Mutating an antibody Fv against a fungal BolA-like protein

The target was BolA-like protein 1 from the Colletotrichum spaethianum species complex: MSSATPVEDAIRTKVTAAFSPTTLEIYNDSHLHSHHKAMAGSTSKETHFRLVITSEAFKSKMQSARHRMVYALLREEMAREGGIHALQLKTLTPEEEERQKAKKAAEAQSSEDSA

The starting Fv, numbered sequentially along each chain, was: VH: QVQLQQSGPGLVKPSGTLSLTCAVSGASITNIVILSWVRQSPGRGLEWIGGIIYGGITVYSPSLKSRVTMSVDQPKNQFSLHLTSVTAADTAVYYCARRYGGKDYWGQGTLVTVSS VL: DIQLTQSPSSLSVSVGDRVTITCRASQAIDFLLAWYQQKPGKAPKLLLYAISNLHSGVPSRFSGSGSGTDFTLTISSLQPEDFATYYCQHRFFEWFFGGGTKVEIK

In silico complex, binder last:
């Protein structure tokens, strides 16, 4: 019944329910910060996350508004002891995601041609 | 083109089990797809029964959760509803729905009548 | 539990009228509100999501607004195809619907 990754599970289920994303990537970077002074005395393995969320719900919203929507959704997970200490967000519309994919493909082609 | 096709019996005896299946074509059932069942009884509005979200996690309406189960058959690209101990109050049109990327896809609806 | 109260329960209106339907949530629901249209014998059709975002193919005469607990669906100039029942919906883990508002020809 209990999950080994309860915070990641909560992020995934809440973001899916609220945003119906076409892309959701969740990266737990906590192992990179286990020696950080702010984490002294913490036993939690789920404190630092990076999220990539692509959703139509972000249409016509500035990045700051999109981030506030996500922070509001995850307020409990960020507030509780042993919860999310740091959260990095990449919030895209499907159109923006397609543009970024095209840009990365063009950059990869240029690097390959230079070699 | 995504289509949802419902199947299952339209007549169920009191105290029996209502069972419906929804087959999805034109798209697969994935971790970030939300699957749902909704019903509408005569003279009433829409009533959400429950849904399936990430990883097969089910969420059921509090008023029905003691009698309802839902499941996914990912190889068949289908999901199902089971409602036990039915009474005449469960007579309704039942809809399945699939949500992905802010888009809704609905089944055709199935009238299920609970009668002896 | 989130309860959604729609008003009015029905409207008798004419083509060309401006129609306003309200939905009140029992507690704040942020952007997690959608609106549906349903015609007799048909499945519900999504009109608006995230309060004000038009679903694909929905005419611009439909608009949504609101915040906190109070939300509004507006049809700026009613067309003959808009006679239907309209439902608000909270879209999170639980999908609770309002009681519906029937828009009928006067």
């Amino acid at each position: 019944m209990s999950s080994a990754t309860p915070v990641e599970d909560a992020i995934r289920t809440k973001v899916t329910a609220a945003f119906s994303p076409t892309t959701l990537e969740i990266y737990n970077d906590s192992h990179l910060h286990s020696h950080h002074k702010a984490m002294a005395g913490s036993t939690s393995k789920e404190t630092h996350f990076r999220l990539v969320i692509t959703s139509e719900a972000f249409k016509s919203k500035m990045q700051s508004a999109r981030h506030r929507m996500v922070y509001a959704l995850l307020r409990e997970e960020m507030a509780r002891e042993g919860g999310i200490h740091a959260l990095q967000l990449k919030t895209l519309t499907p159109e923006e995601e397609e543009r970024q994919k095209a840009k990365k493909a063009a950059e990869a082609q240029s690097s390959e041609d230079s070699a | 083109q995504v289509q949802l096709q419902q199947s299952g019996p339209g007549l169920v005896k009191p105290s029996g089990t209502l069972s419906l299946t929804c087959a999805v074509s034109g798209a697969s059932i994935t971790n970030i797809v939300i699957l749902s069942w909704v019903r509408q009884s005569p003279g009433r509005g829409l009533e959400w029964i429950g849904g399936i979200i990430y990883g097969g996690i089910t969420v059921y309406s509090p008023s029905l959760k003691s009698r309802v189960t839902m499941s996914v058959d990912q190889p068949k690209n289908q999901f199902s509803l089971h409602l036990t101990s039915v009474t005449a109050a469960d007579t309704a049109v039942y809809y399945c729905a699939r949500r992905y990327g802010g888009k809704d896809y609905w089944g055709q609806g199935t009238l299920v009548t609970v009668s002896s | 539990d989130i309860q959604l109260t729609q008003s009015p329960s029905s409207l008798s209106v004419s083509v060309g009228d401006r129609v306003t339907i309200t939905c009140r949530a029992s507690q704040a629901i942020d952007f997690l509100l959608a609106w549906y249209q349903q015609k007799p014998g048909k499945a519900p059709k999504l009109l608006l999501y995230a309060i004000s975002n038009l679903h694909s193919g929905v005419p611009s005469r439909f608009s949504g607004s609101g915040s906190g607990t109070d939300f509004t669906l507006t049809i700026s100039s009613l067309q003959p195809e808009d006679f239907a029942t309209y439902y608000c919906q909270h879209r999170f883990f639980e999908w609770f619907f309002g009681g519906g508002t029937k828009v009928e020809i006067k």

All structures and binding effects described here were computed, not measured.

The first mutant, heavy I57V + G101N, was predicted to diminish binding greatly relative to the starting design. Heavy Ile57 in CDR-H2 had only grazed target Thr13, while Gly101 in CDR-H3 had formed a backbone-to-backbone hydrogen bond with target Ser20. The mutant could not be placed reliably on the target. Glycine allows a very close backbone approach, which asparagine may have obstructed.

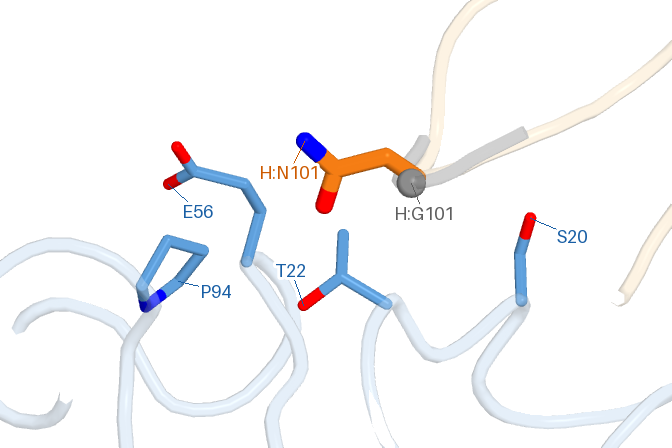
Heavy G101N near target Ser20, Thr22 and Glu56, with the old side chain gray, the new one orange and target residues blue. Dashes in these pictures mark polar contacts in a single prediction; the discussion ignores those that don't recur across predictions.

For heavy G55L + light D30E, the predicted effect was positive. Heavy position 55 in CDR-H2 made no lasting contact as either residue. Light Asp30 in CDR-L1 had brushed target Ala72, and the longer glutamate also reached Arg75. Charge attraction may have contributed, but such faint contacts hardly explained the gain. This mutant became the reference, the design on which further mutations were made and judged.

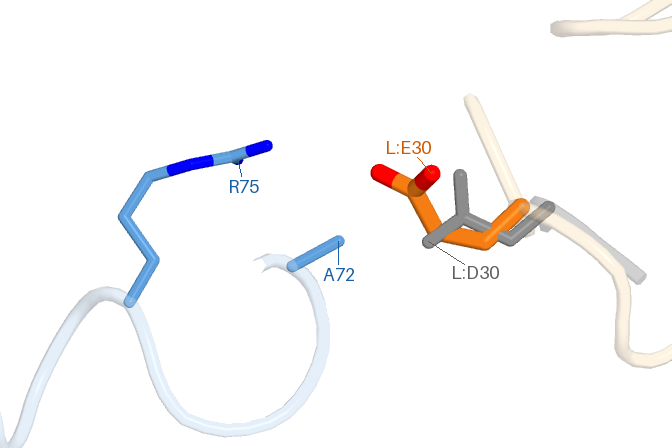
Light D30E beside target Ala72 and Arg75.

Heavy Y100L + light L54Y was expected to hurt binding. The ring of heavy Tyr100 in CDR-H3 had rested on target Thr22, whereas leucine only skimmed Ser20, Pro21 and Thr22. In CDR-L2, light position 54 lost a marginal contact with target Lys59. The loss of the broad aromatic face seemed the likelier cause, and the reference was kept.

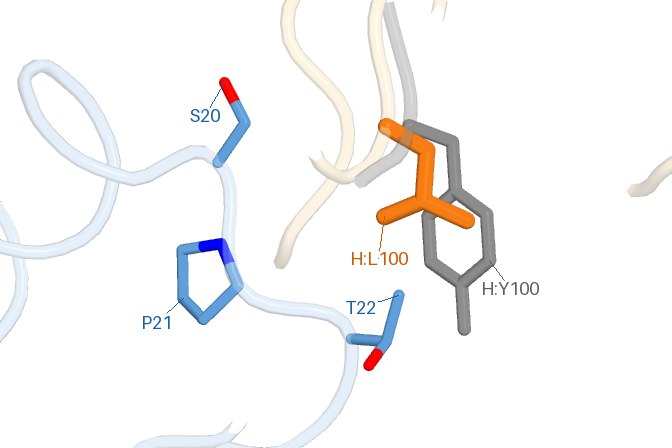
Heavy Y100L beside target Ser20, Pro21 and Thr22.

The predicted effect of heavy I34S + G101M was negative. Heavy Ile34 in CDR-H1 had covered target Thr16 and Ala17, which the small, polar serine did not reach. Met101 lay against target Thr22 but lacked the backbone bond to Ser20. Heavy Tyr54 gained packing and a hydrogen bond at target Thr13, while light Phe31 lost Ala18. The new contacts apparently did not repay the losses, and neither mutation was retained.

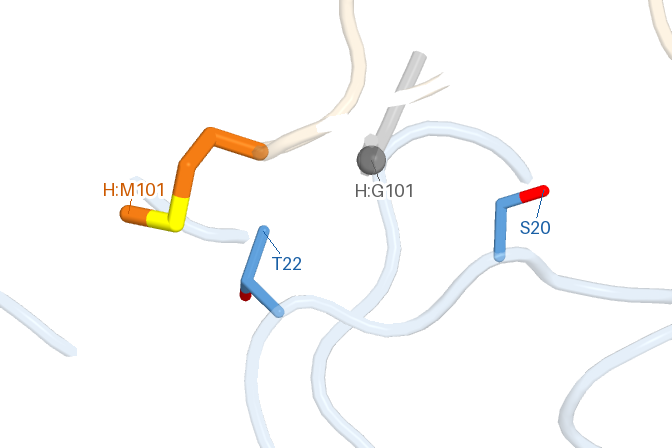
Heavy G101M near target Ser20 and Thr22.

Heavy I32L + R99L was predicted to boost binding. In CDR-H1, Leu32 kept the contacts of isoleucine with target Pro21, Thr22 and Thr23 and extended them to Leu24. In CDR-H3, Arg99 had leaned on target Ser20 and hydrogen-bonded to the backbone of Ala17, whereas leucine just brushed Ser20. Better coverage of the target strand, or relief from the cost of partly burying a charge, may have outweighed the lost bond. Both mutations entered the reference.

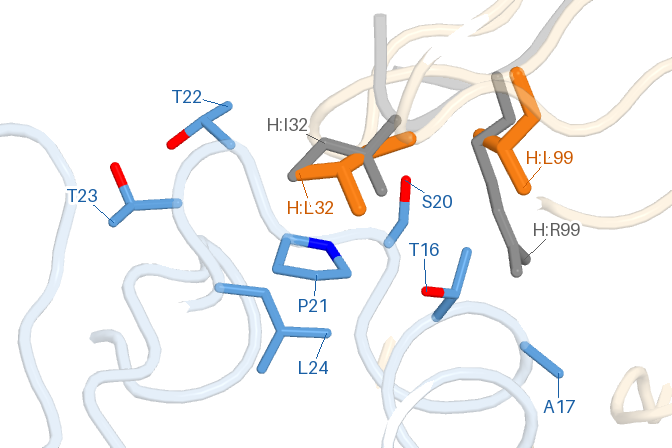
Heavy I32L and R99L with target Ala17 and the stretch from Ser20 to Leu24.

Heavy Y54L + light F93L was expected to help binding. Heavy Leu54 in CDR-H2 met target Arg12 and Thr16, as tyrosine had. Light Phe93 in CDR-L3 had pressed against target Thr13, Lys14 and Ala17, but leucine made only glancing contact with Thr13 and Ala17. The contacts did not account for the improvement, though they suggested that neither position needed a ring. This mutant became the reference.

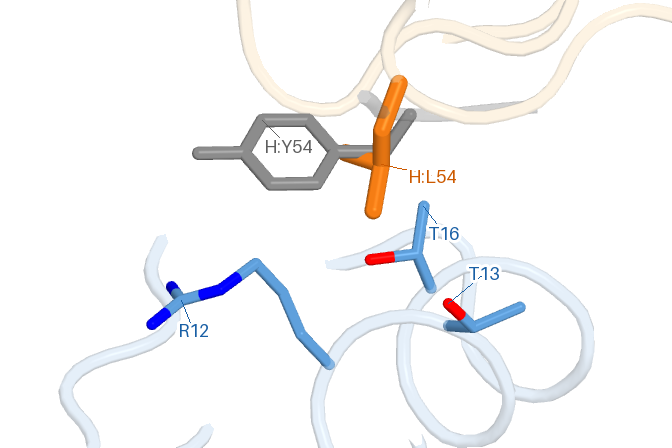
Heavy Y54L beside target Arg12, Thr13 and Thr16.

Heavy G101N + light F92Y had a strongly negative predicted effect. Light Tyr92 in CDR-L3 occupied the same site as phenylalanine, among target Lys14, Ala17, Ala18 and Leu73. Heavy Asn101, however, traded the backbone bonds to target Ser20 for a bond to the backbone of Ala18. Heavy Leu32 also left target Pro21, Thr22 and Thr23, while light Glu30 settled on Ala72. A side chain at heavy position 101 may thus have displaced the neighboring loop, although the added hydroxyl could have shared the blame. The reference stood.

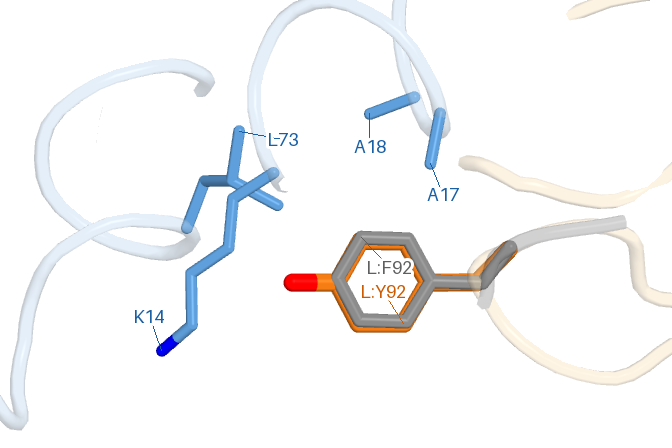
Light F92Y among target Lys14, Ala17, Ala18 and Leu73.

Light F92Y + L93F was predicted to diminish binding sharply. The restored Phe93 lay against target Thr13 and Lys14, but Tyr92 held only Leu73, losing Lys14, Ala17 and Ala18. Since Phe93 had been accommodated in earlier references, suspicion fell on the tyrosine, whose hydroxyl may be poorly suited to a largely nonpolar site. The pair was discarded.

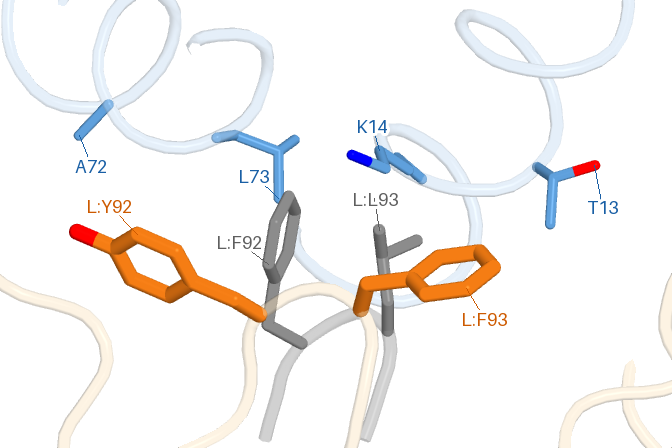
Light F92Y and L93F near target Thr13, Lys14 and Leu73, with the old binder laid onto the new pose.

With heavy I34R + light L32T, the predicted effect was negative. Heavy Arg34 contacted target Ala17 in place of Thr16, and heavy Leu99 came away from Ser20. Light Thr32 in CDR-L1 still met target Ala18, as leucine had. Both mutations brought polar groups to a helix face rich in methyl groups, probably a poorer match, and the reference was unchanged.

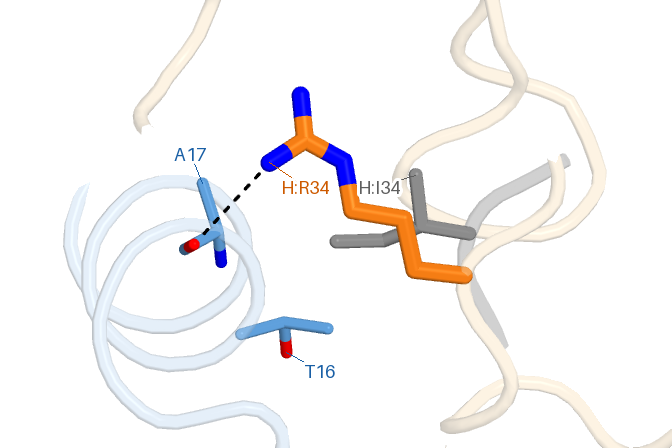
Heavy I34R beside target Thr16 and Ala17.

Heavy G101N + light S52D was expected to hurt binding. Light Ser52 in CDR-L2 had no regular partner, and aspartate formed a salt bridge with target Lys61. Heavy Asn101 bonded to target Ser55 instead of Ser20. Meanwhile heavy Leu32 lost target Leu24, heavy Leu99 lost Ser20, and light Asn53 lost its bond to the backbone of Glu56. The salt bridge apparently could not offset this wider disturbance, and neither mutation was kept.

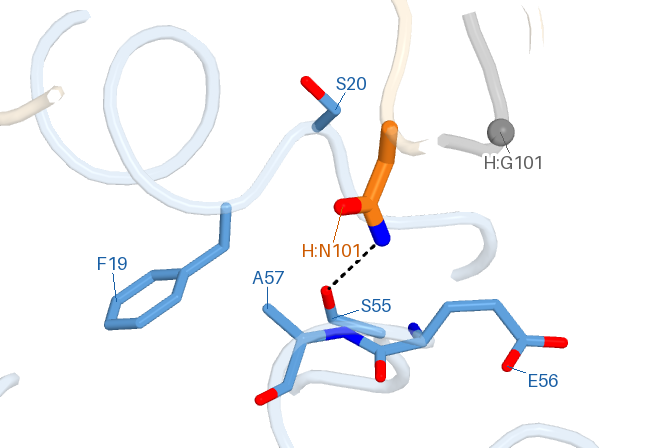
Heavy G101N near target Ser20, Ser55 and Glu56, with the old binder laid onto the new pose.

The predicted effect of light F31M + F92S was severely negative. Light Phe31 in CDR-L1 had covered target Ala18, Phe19 and Met69, next to the site filled by Phe92. Without these rings, no dependable binding mode emerged. Flexible methionine and small serine presumably could not supply the same rigid, nonpolar surface, and the reference remained.

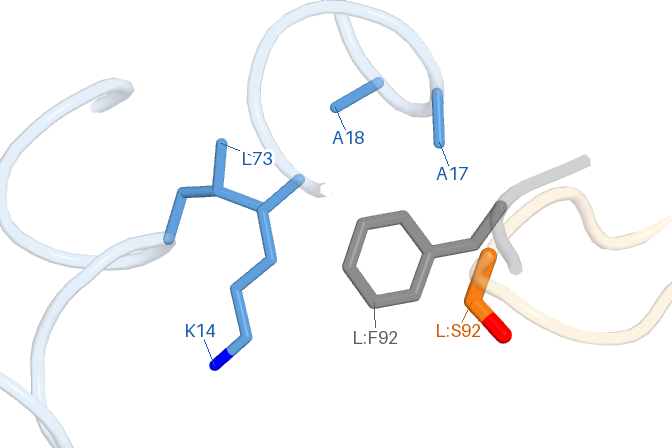
Light F92S with target Lys14, Ala17, Ala18 and Leu73, the mutant laid onto the earlier design's pose.

Heavy I53P + light F31S was predicted to diminish binding greatly. Heavy position 53 in CDR-H2 shifted from target Thr16 to Thr13, and light Ser31 retained Met69 but lost Ala18 and Phe19. Heavy Leu32 came off target Pro21 through Thr23, while heavy Val33, heavy Tyr100 and light Glu30 picked up Thr16, Ser20 and Ala72, respectively. Either the missing ring or the backbone constraint of proline could have unseated the Fv. The mutant was set aside.

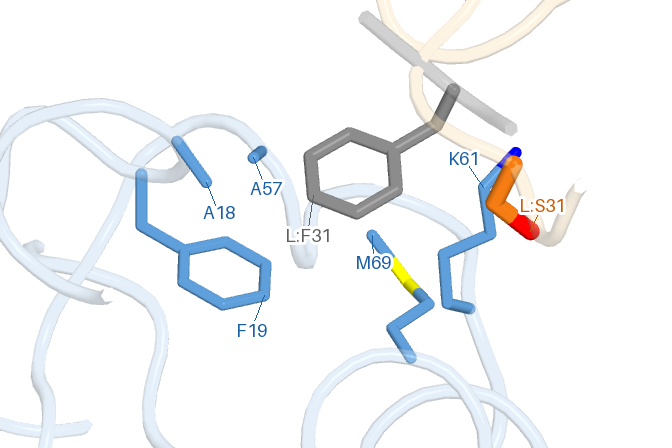
Light F31S near target Ala18, Phe19 and Met69.

For heavy T30S + L54S, the predicted effect was about neutral. Position 30 in CDR-H1 made no persistent contact before or after. Ser54 still met target Arg12 and replaced packing against Thr16 with a hydrogen bond to it, perhaps an even exchange. With no clear gain, the reference was retained.

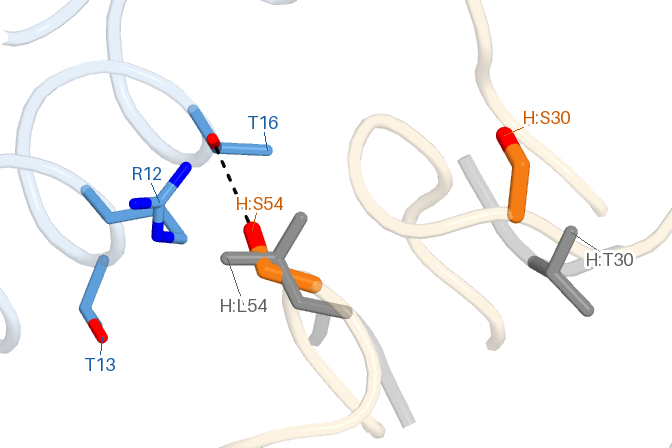
Heavy L54S and T30S with target Arg12, Thr13 and Thr16.

Heavy G102D + light L32F was expected to hurt binding. Heavy Gly102 in CDR-H3 had hydrogen-bonded through its backbone to target Ser20, whereas aspartate lay against the like-charged Glu56. Light Phe32 added target Phe19 to its contact with Ala18, and heavy Tyr100 gained a bond to the backbone of Thr22. However, light Phe31 lost target Ala18, light Ala50 lost Ala57, and heavy Leu99 lost Ser20. Charge repulsion and crowding by the new ring were both plausible causes, and the pair was dropped.

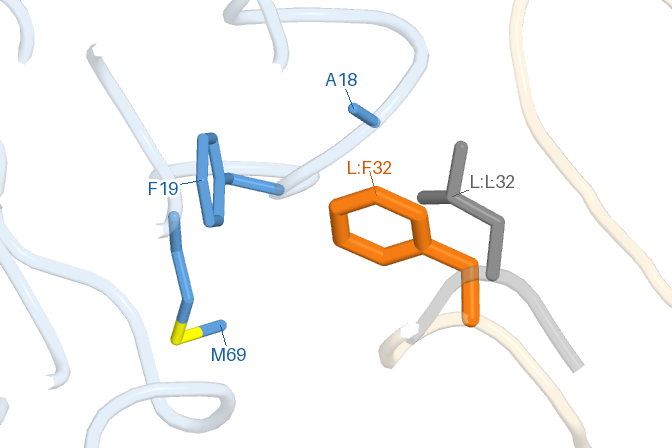
Light L32F beside target Ala18, Phe19 and Met69.

Heavy G101Q + light L32T had a large negative predicted effect. Light Thr32 again kept target Ala18. Heavy Gln101 bonded to the backbones of target Ala18 and Ala57 instead of Ser20. Although heavy Tyr100 took up packing and a hydrogen bond at Ser20 and heavy Val33 reached Thr16, heavy Leu32 again left Pro21 through Thr23. Replacing the glycine seemed once more to have shifted the heavy-chain loops, and the reference stood.

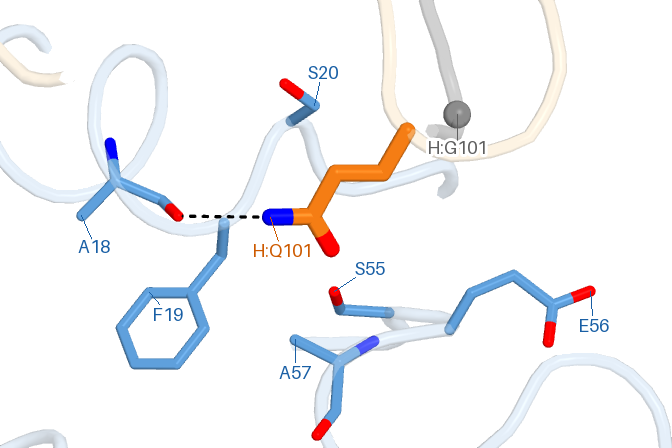
Heavy G101Q near target Ala18, Ser20 and Ala57, with the old binder laid onto the new pose.

The best design carried heavy I32L + Y54L + G55L + R99L and light D30E + F93L. It had a confidently modeled interface and was predicted to bind far better than the starting Fv. Its sequence was: VH: QVQLQQSGPGLVKPSGTLSLTCAVSGASITNLVILSWVRQSPGRGLEWIGGIILLGITVYSPSLKSRVTMSVDQPKNQFSLHLTSVTAADTAVYYCARLYGGKDYWGQGTLVTVSS VL: DIQLTQSPSSLSVSVGDRVTITCRASQAIEFLLAWYQQKPGKAPKLLLYAISNLHSGVPSRFSGSGSGTDFTLTISSLQPEDFATYYCQHRFLEWFFGGGTKVEIK

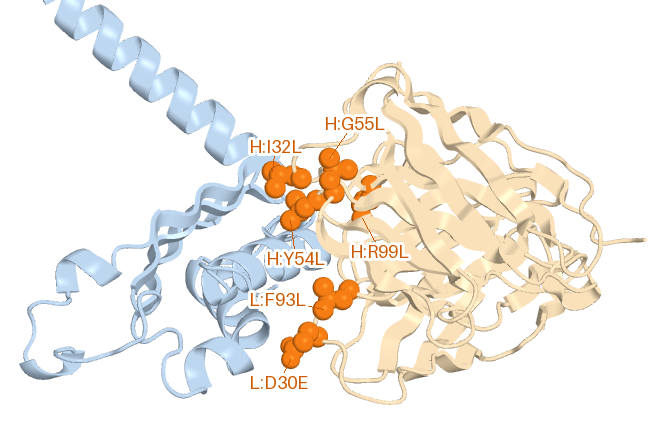
The final complex, with the target pale blue, the binder pale orange and the side chains that differ from the start as orange spheres.

Because mutations came in pairs, the lessons for single positions remained inferences. The predictions favored a largely nonpolar grip on the target helix around Thr16 to Phe19 and on neighboring Met69 and Leu73. This called for phenylalanine at light 31 and 92, leucine at light 32, and isoleucine at heavy 34 and 53. At target Ser20 they favored glycine at heavy 101 and 102, leaving the backbone free to hydrogen-bond. Beyond it, they favored heavy Leu32 along target Pro21 to Leu24 and heavy Tyr100 on Thr22. Leucine also suited heavy 99 and light 93, while heavy 54 accepted tyrosine, leucine or serine.

The changes to avoid, by these predictions, were a side chain at heavy 101, an acid facing target Glu56, polar residues at heavy 34, and loss or hydroxylation of the light-chain ring at 92 or loss of that at 31. New hydrogen bonds and a salt bridge did not rescue mutants that gave up the backbone bonds to target Ser20.